Designing a minibinder against a haloarchaeal acetoacetate decarboxylase

A tryptophan on a strand, flanked by leucines, prolines and arginines, marks the binding site on this target, an acetoacetate decarboxylase from Haloarculaceae. The binder is a helical protein of 73 residues. All structures here are predicted, and every binding verdict is computed from them, not measured.

Target sequence: MTDSITVSTGHTFELPVSLSATIAGAVFPADRAAVEQRLPAGIAPVGMRADSAAMTVLVVRYDRVGEETIPPYDEVGVLFPAVEAGTRTIPLLSLLRRAVSGYVETLPVTTEPARAFGVDIWGYPKLVADIDVTDEGKTRTATVRADGETLLSAAIQRPPTLPARLSGYNFTLKDDRLLREPTKLRGRVGAWPATSRASVSFGEHPIGRQLGAIDVGDRAILRLAADCTFTIGAGEPIID

Starting binder: MDKKYEKYLDSPEGAQELLVALILPGSDKISEDDREELEEAFAAAIDEYEKTGDKKKFKEDVRKIVEEIRRLL

Co-folded model of the target and the binder:
């Protein structure tokens, strides 16, 4: 696509947009019925087993957005690994290949230009929040606060990374339409079975309470890391 | 080592996928200390491979990790 899109802050982007990112993440087991209640029609969760789901938490630092179109920002993502309804899956393998993608449930970000960028183009559910990200050794820690309340906290030890390229899709709702956005990660990526070195807790913010009601066990399934270029293409409707 | 795993050893990506797939279903049978040691062994194999390009050595390192996983399960 060569056409430009101007978002509500006046910034102009061309799709696909590339971002330079560092990511620490973890995938937690989640109750399938609870996740299904939060998904729009047309997509289905993916988990360790056919009767389970997962929740991915990503702590992302974006150091460059496009040609420095908007300032660097931090982001914490909560996603449910998912596929379009009717997709044949192999639970464990499908989860491993979709650990960093799926339905985007909430996406706190540190700046208004970042919020407008995601919301106006793709319908990503971004909100401006106070996010403190610290890196100590291999561990990335984040605390997200909004409206004077804690939304979530996470601590994730990054696993080993290796050169890789990953392609996937995110799903969002924009103007009550389910969109699918192609994504690519290129750079160094890692995934490893979790130890006790990944945790998330949800706070009293309304979004935190809603997510905390989903029973995600004490142990992550996977720890994730990336130092990469992240590229997002145009969203395509999958249900009219 | 089981010959069906050999194709995964041709790249670091394939090796990672194989090791995760072997560990994850039986992870309750492998102690946290052992899982950390397996992770460190794989990290060392990746680091050495990136420095040397020695694919034969990388494959041997991953085979040893696979055999250790099987022993622990």

Each mutant is built on the best design so far, the incumbent, and compared with it. Edited residues always belong to the binder, and the residues they contact belong to the target.

1. Problem: Glu13, in the binder's second helix, rests against the target's Leu162 and Ala164. Going by predicted binding, keep or toss E13K? Solution: Either; binding is essentially unaffected, and the incumbent stays. Lysine only grazes Leu162, Ala164 and Leu166. These nonpolar neighbours probably have little preference between the two charges.

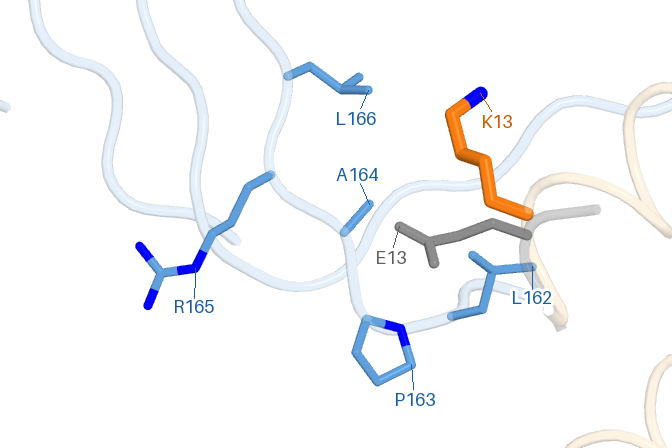
E13K beside target Leu162, Ala164 and Leu166, with the old side chain gray, the new one orange and the target's residues blue. Each close-up shows one of several predicted models, with close polar atoms joined by dashes; only those that persist from model to model count as bonds in the text.

2. Problem: Glu13 meets Leu162 and Ala164, Leu19 meets Trp192, and Ile23 meets Trp192 and Pro193. Does combining E13S, L19A and I23V gain or lose affinity? Solution: Predicted affinity drops sharply. Ser13 merely brushes Leu162, Ala19 still reaches Trp192, and Val23 retains only Pro193. Shrinking all three side chains likely leaves the interface underfilled, though the blame cannot be divided.

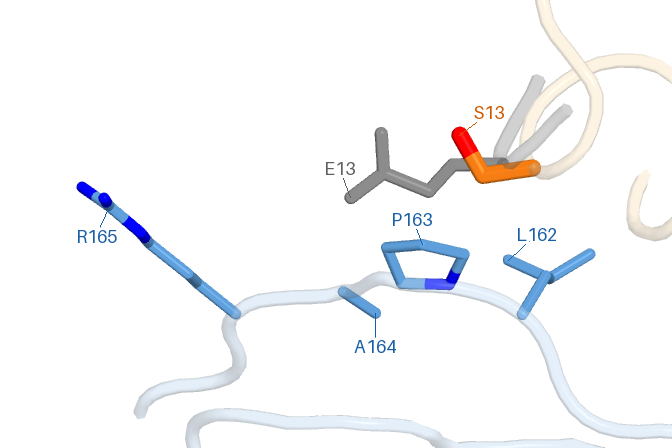
E13S near target Leu162 and Ala164.

3. Problem: Arg35, in the third helix, sits close to the target's Arg219. Would R35I make a stronger or weaker binder? Solution: Stronger, in the prediction, and this mutant becomes the incumbent. Ile35 lies against Thr195 and has a backbone hydrogen bond with Trp192, while binder Leu24 picks up Leu222. Removing the repulsion between two positive charges plausibly helps, as may the new packing.

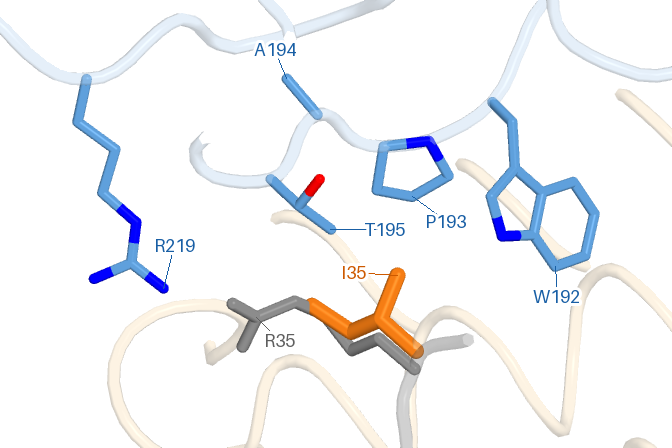
R35I among target Trp192, Thr195 and Arg219.

4. Problem: Gln16 touches Leu162, Gly190 and Ala191, hydrogen bonding to the Ala191 backbone. Glu32 meets Thr195 and hydrogen bonds to Ser196, and Phe42 contacts Leu162 and Trp192. Do Q16N, E32D and F42H improve binding? Solution: No, predicted binding stays about level, and the incumbent stands. The hydrogen bonds survive, and Asp32 adds a salt bridge to Arg219, but Asn16 loses its packing against Gly190 and Ala191, and His42 loses Leu162. Gains and losses may cancel.

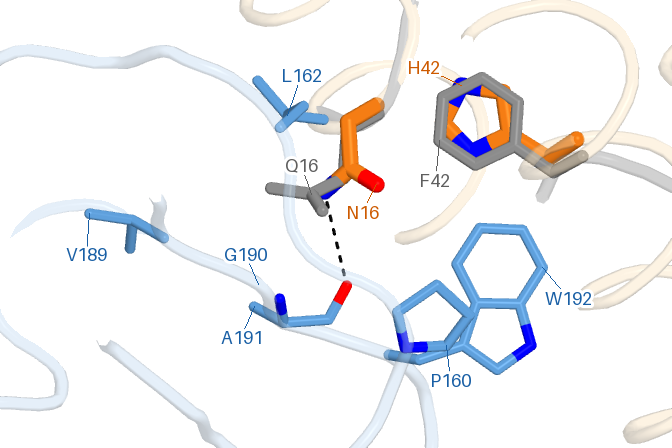
Q16N and F42H around target Leu162, Ala191 and Trp192.

5. Problem: Glu13 touches Leu162 and Ala164 and now hydrogen bonds to the Arg165 backbone, Gln16 bonds to Ala191, and Ala43 rests on Pro160. Keep or toss E13D, Q16Y and A43P? Solution: Toss; predicted binding is far worse. The binder cannot be placed reliably, so no contacts can be read. Proline may disrupt the third helix, or tyrosine may crowd the target's strand.

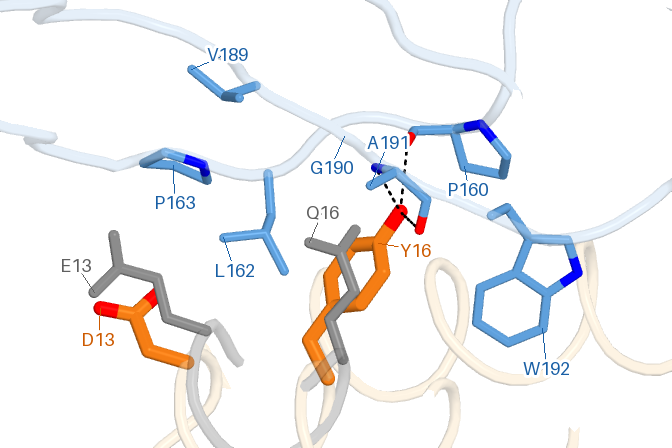
Q16Y and E13D near target Leu162, Gly190 and Ala191.

6. Problem: Phe42 spans the target's Leu162 and Trp192. Does F42L gain or lose affinity? Solution: It is predicted to lose affinity. Leucine reaches only Trp192, and binder Gln16 loses its packing against Ala191. Histidine also gave up Leu162, in a mutant with other edits and no net penalty, so a flat aromatic ring may be what suits this spot.

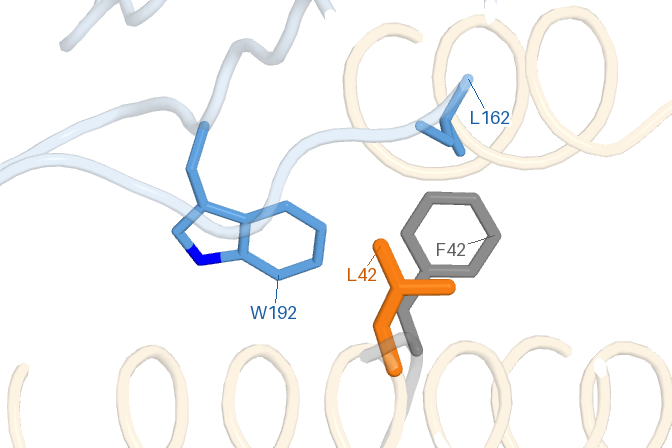
F42L beside target Leu162 and Trp192.

7. Problem: Pro12 and Ile46 touch the target's Leu162 from different helices. With P12Q and I46L, is the binder stronger or weaker? Solution: Stronger, by prediction, and both edits enter the incumbent. Each new residue still touches Leu162, so the contacts do not explain the gain. Leucine's greater liking for helices could contribute, but neither edit is tested alone.

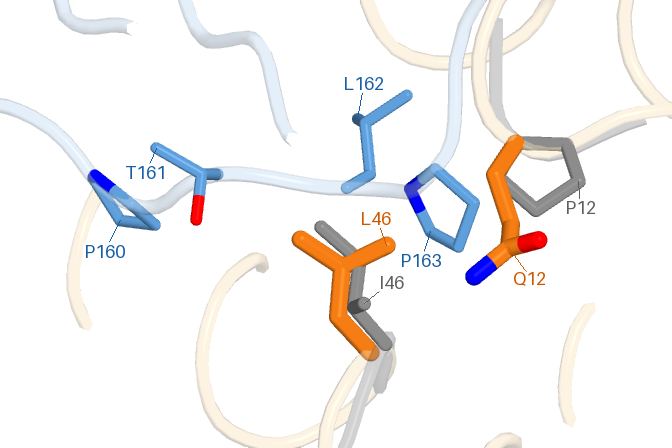
I46L and P12Q around target Leu162.

8. Problem: Glu13 contacts Leu162 and Ala164, Leu24 nestles among Met48, Leu92, Pro193, Ile221 and Leu222, and Ile35 engages Trp192 and Thr195. Do E13S, L24A and I35T improve binding? Solution: No, the mutant is predicted to bind worse. Ala24 keeps only Leu92 and Pro193, Ser13 skims Leu162, and Thr35 skims Trp192 and Pro193. Lost nonpolar packing is the likely cost, wherever it falls hardest.

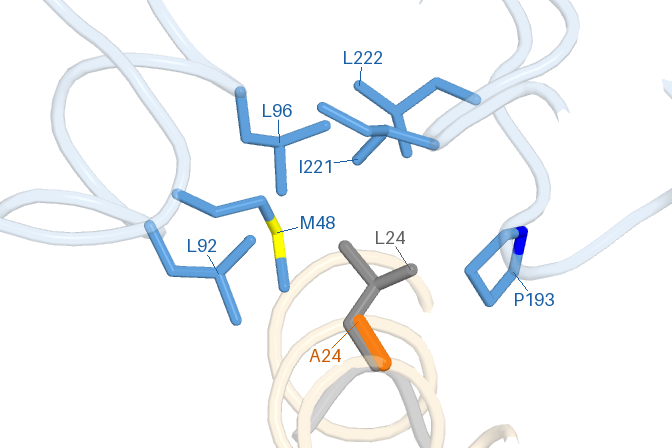
L24A among target Met48, Leu92, Pro193, Ile221 and Leu222.

9. Problem: Leu9, in the first helix, has no lasting target contact, and Ala21 just brushes Leu92 and Leu96. Keep or toss L9I and A21S? Solution: Either; predicted binding holds steady, so the incumbent remains. The contacts are unchanged, and both positions seem too peripheral for such modest edits to matter.

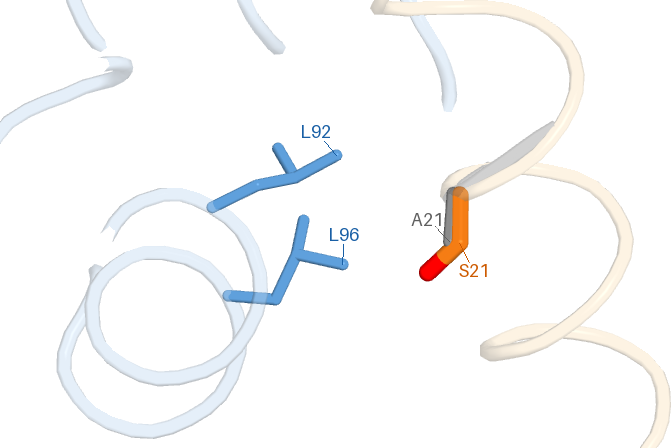
A21S near target Leu92 and Leu96.

10. Problem: Leu46 touches Leu162, and Glu50 forms a salt bridge with Arg188. Do L46F and E50R gain or lose affinity? Solution: They lose a great deal of predicted affinity. Phe46 adds Pro163, but Arg50 forfeits the bridge, and binder Gln16 and Leu24 shed some packing. New salt bridges elsewhere do not compensate. A positive charge near Arg188 probably hurts, and the larger ring may also shift the binder.

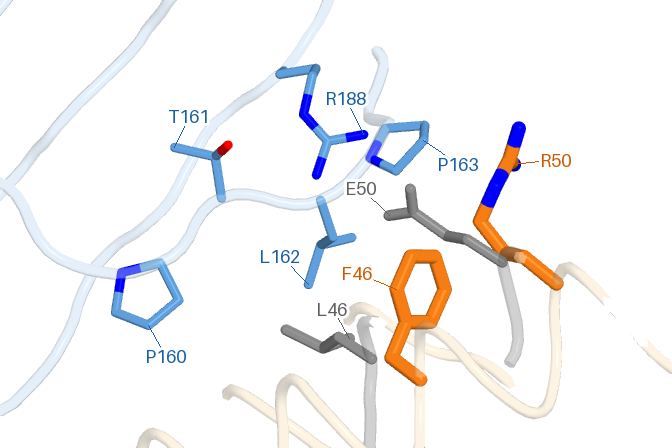
L46F and E50R near target Leu162, Pro163 and Arg188.

11. Problem: Val20 sits against the target's Leu96, Trp192 and Pro193. Would V20I be stronger or weaker? Solution: Neither; predicted binding is comparable, and valine stays. Isoleucine additionally reaches Ala191 and Leu222, a reminder that extra contacts need not bring a gain. Valine may already fill the space adequately.

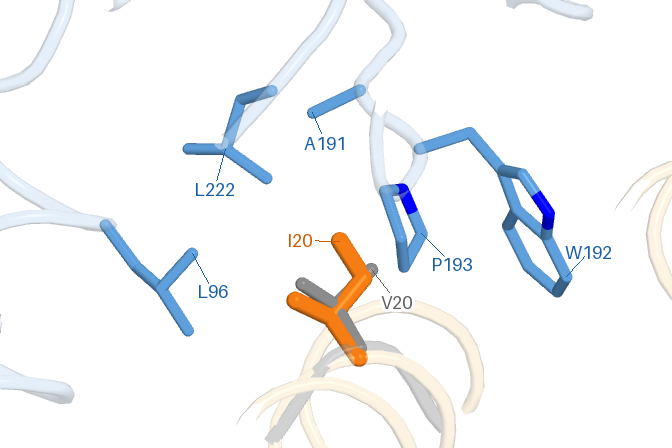
V20I among target Leu96, Ala191, Trp192, Pro193 and Leu222.

12. Problem: Glu13 touches Leu162 and Ala164, Glu17 touches Leu93 and forms a salt bridge with Arg97, and loop residue Ser27 grazes Arg219. Do E13L, E17F and S27V improve binding? Solution: Yes, predicted binding goes up, and all three join the incumbent. Leu13 extends to Leu166, Phe17 lies across Leu93, Leu96 and Arg97, and Val27 still only grazes Arg219. Binder Gln12 also gains Pro163. Covering these leucine-rich patches with nonpolar side chains plausibly outweighs the lost bridge, though no edit is isolated.

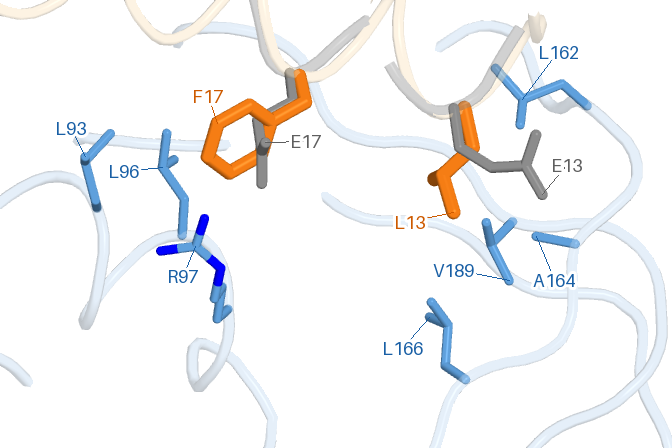
E13L and E17F against target Leu93, Leu96, Arg97, Leu162 and Leu166.

13. Problem: Phe42 contacts Leu162 and Trp192, and Leu46 contacts Leu162. Keep or toss F42N and L46A? Solution: Toss; predicted binding worsens. Asn42 retains only Trp192, while Ala46 still touches Leu162 with a much smaller side chain. Losing the aromatic ring and thinning the cover over Leu162 could both contribute.

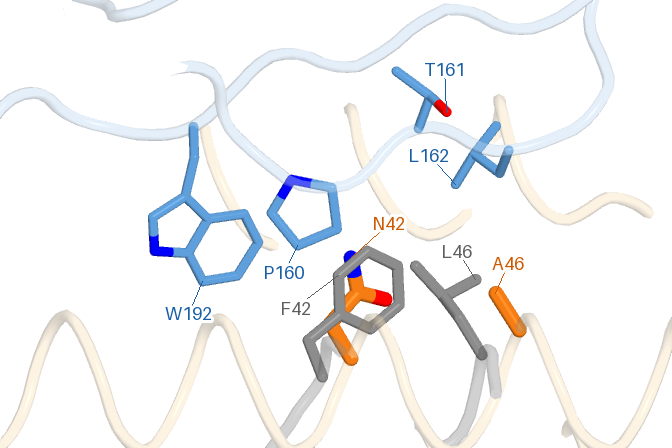
F42N and L46A near target Leu162 and Trp192.

14. Problem: Ala43 rests on the target's Pro160. Does A43P on its own gain or lose affinity? Solution: It loses heavily in predicted affinity. Proline still touches Pro160, so the likely trouble is in the binder's backbone: proline lacks the amide hydrogen needed in mid-helix. This edit could have been enough to sink mutant 5.

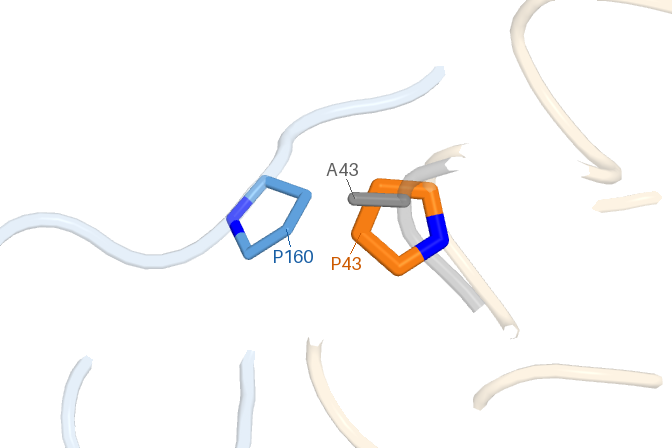
A43P beside target Pro160.

15. Problem: Leu13 covers Leu162, Ala164 and Leu166, Phe17 covers Leu93, Leu96 and Arg97, and Leu24 occupies the pocket by Met48. Would L13Y, F17D and L24F be stronger or weaker? Solution: Weaker, as modelled. Tyr13 adds Val189 and Phe24 keeps the same partners, but Asp17 makes no persistent contact, and binder Pro25 loses Leu92. Uncovering the Leu93 patch is a likely cause, although the bulkier rings may also fit less well.

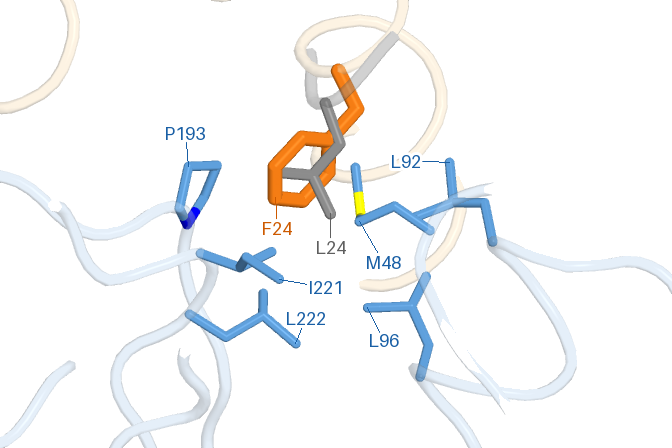
L24F among target Met48, Leu92, Pro193, Ile221 and Leu222.

The best design overall is mutant 12, carrying P12Q, E13L, E17F, S27V, R35I and I46L. It is predicted to bind far better than the start, with a confidently modelled interface.

Final binder: MDKKYEKYLDSQLGAQFLLVALILPGVDKISEDDIEELEEAFAAALDEYEKTGDKKKFKEDVRKIVEEIRRLL

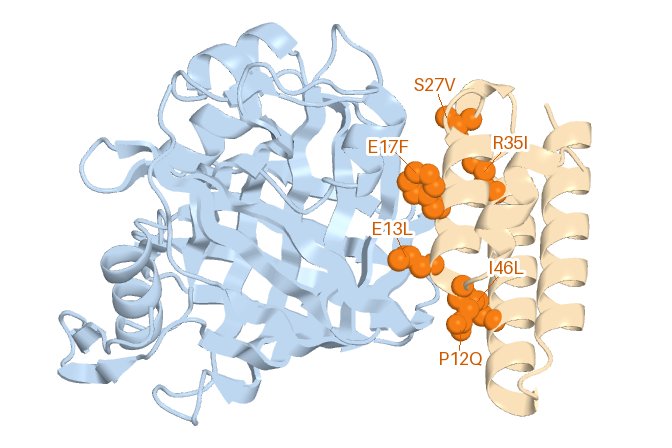
The final complex, with the target pale blue, the binder pale orange and side chains that differ from the start as orange spheres.

What does this target want? The predictions favor a broad nonpolar face on the binder's second and third helices. Binder Leu19, Val20 and Ile23 surround target Trp192, with isoleucine equally acceptable at 20, and Leu24 fills the pocket beside Pro193. An aromatic ring at binder position 42 and leucines at 13 and 46 suit the area around target Leu162, while Phe17 covers target Leu93 and Leu96. Near target Arg219, isoleucine is favored over arginine at position 35. Much of this evidence comes from combined edits.

Polar contacts complete the modelled interface. Binder Gln16 and Glu32 hydrogen bond to target Ala191 and Ser196, and binder Glu36, Glu39 and Glu50 pair with target Arg197, Arg223 and Arg188. The predictions argue against positive charges facing the target's arginines, against shrinking several nonpolar contact residues at once, and against proline in the middle of the third helix.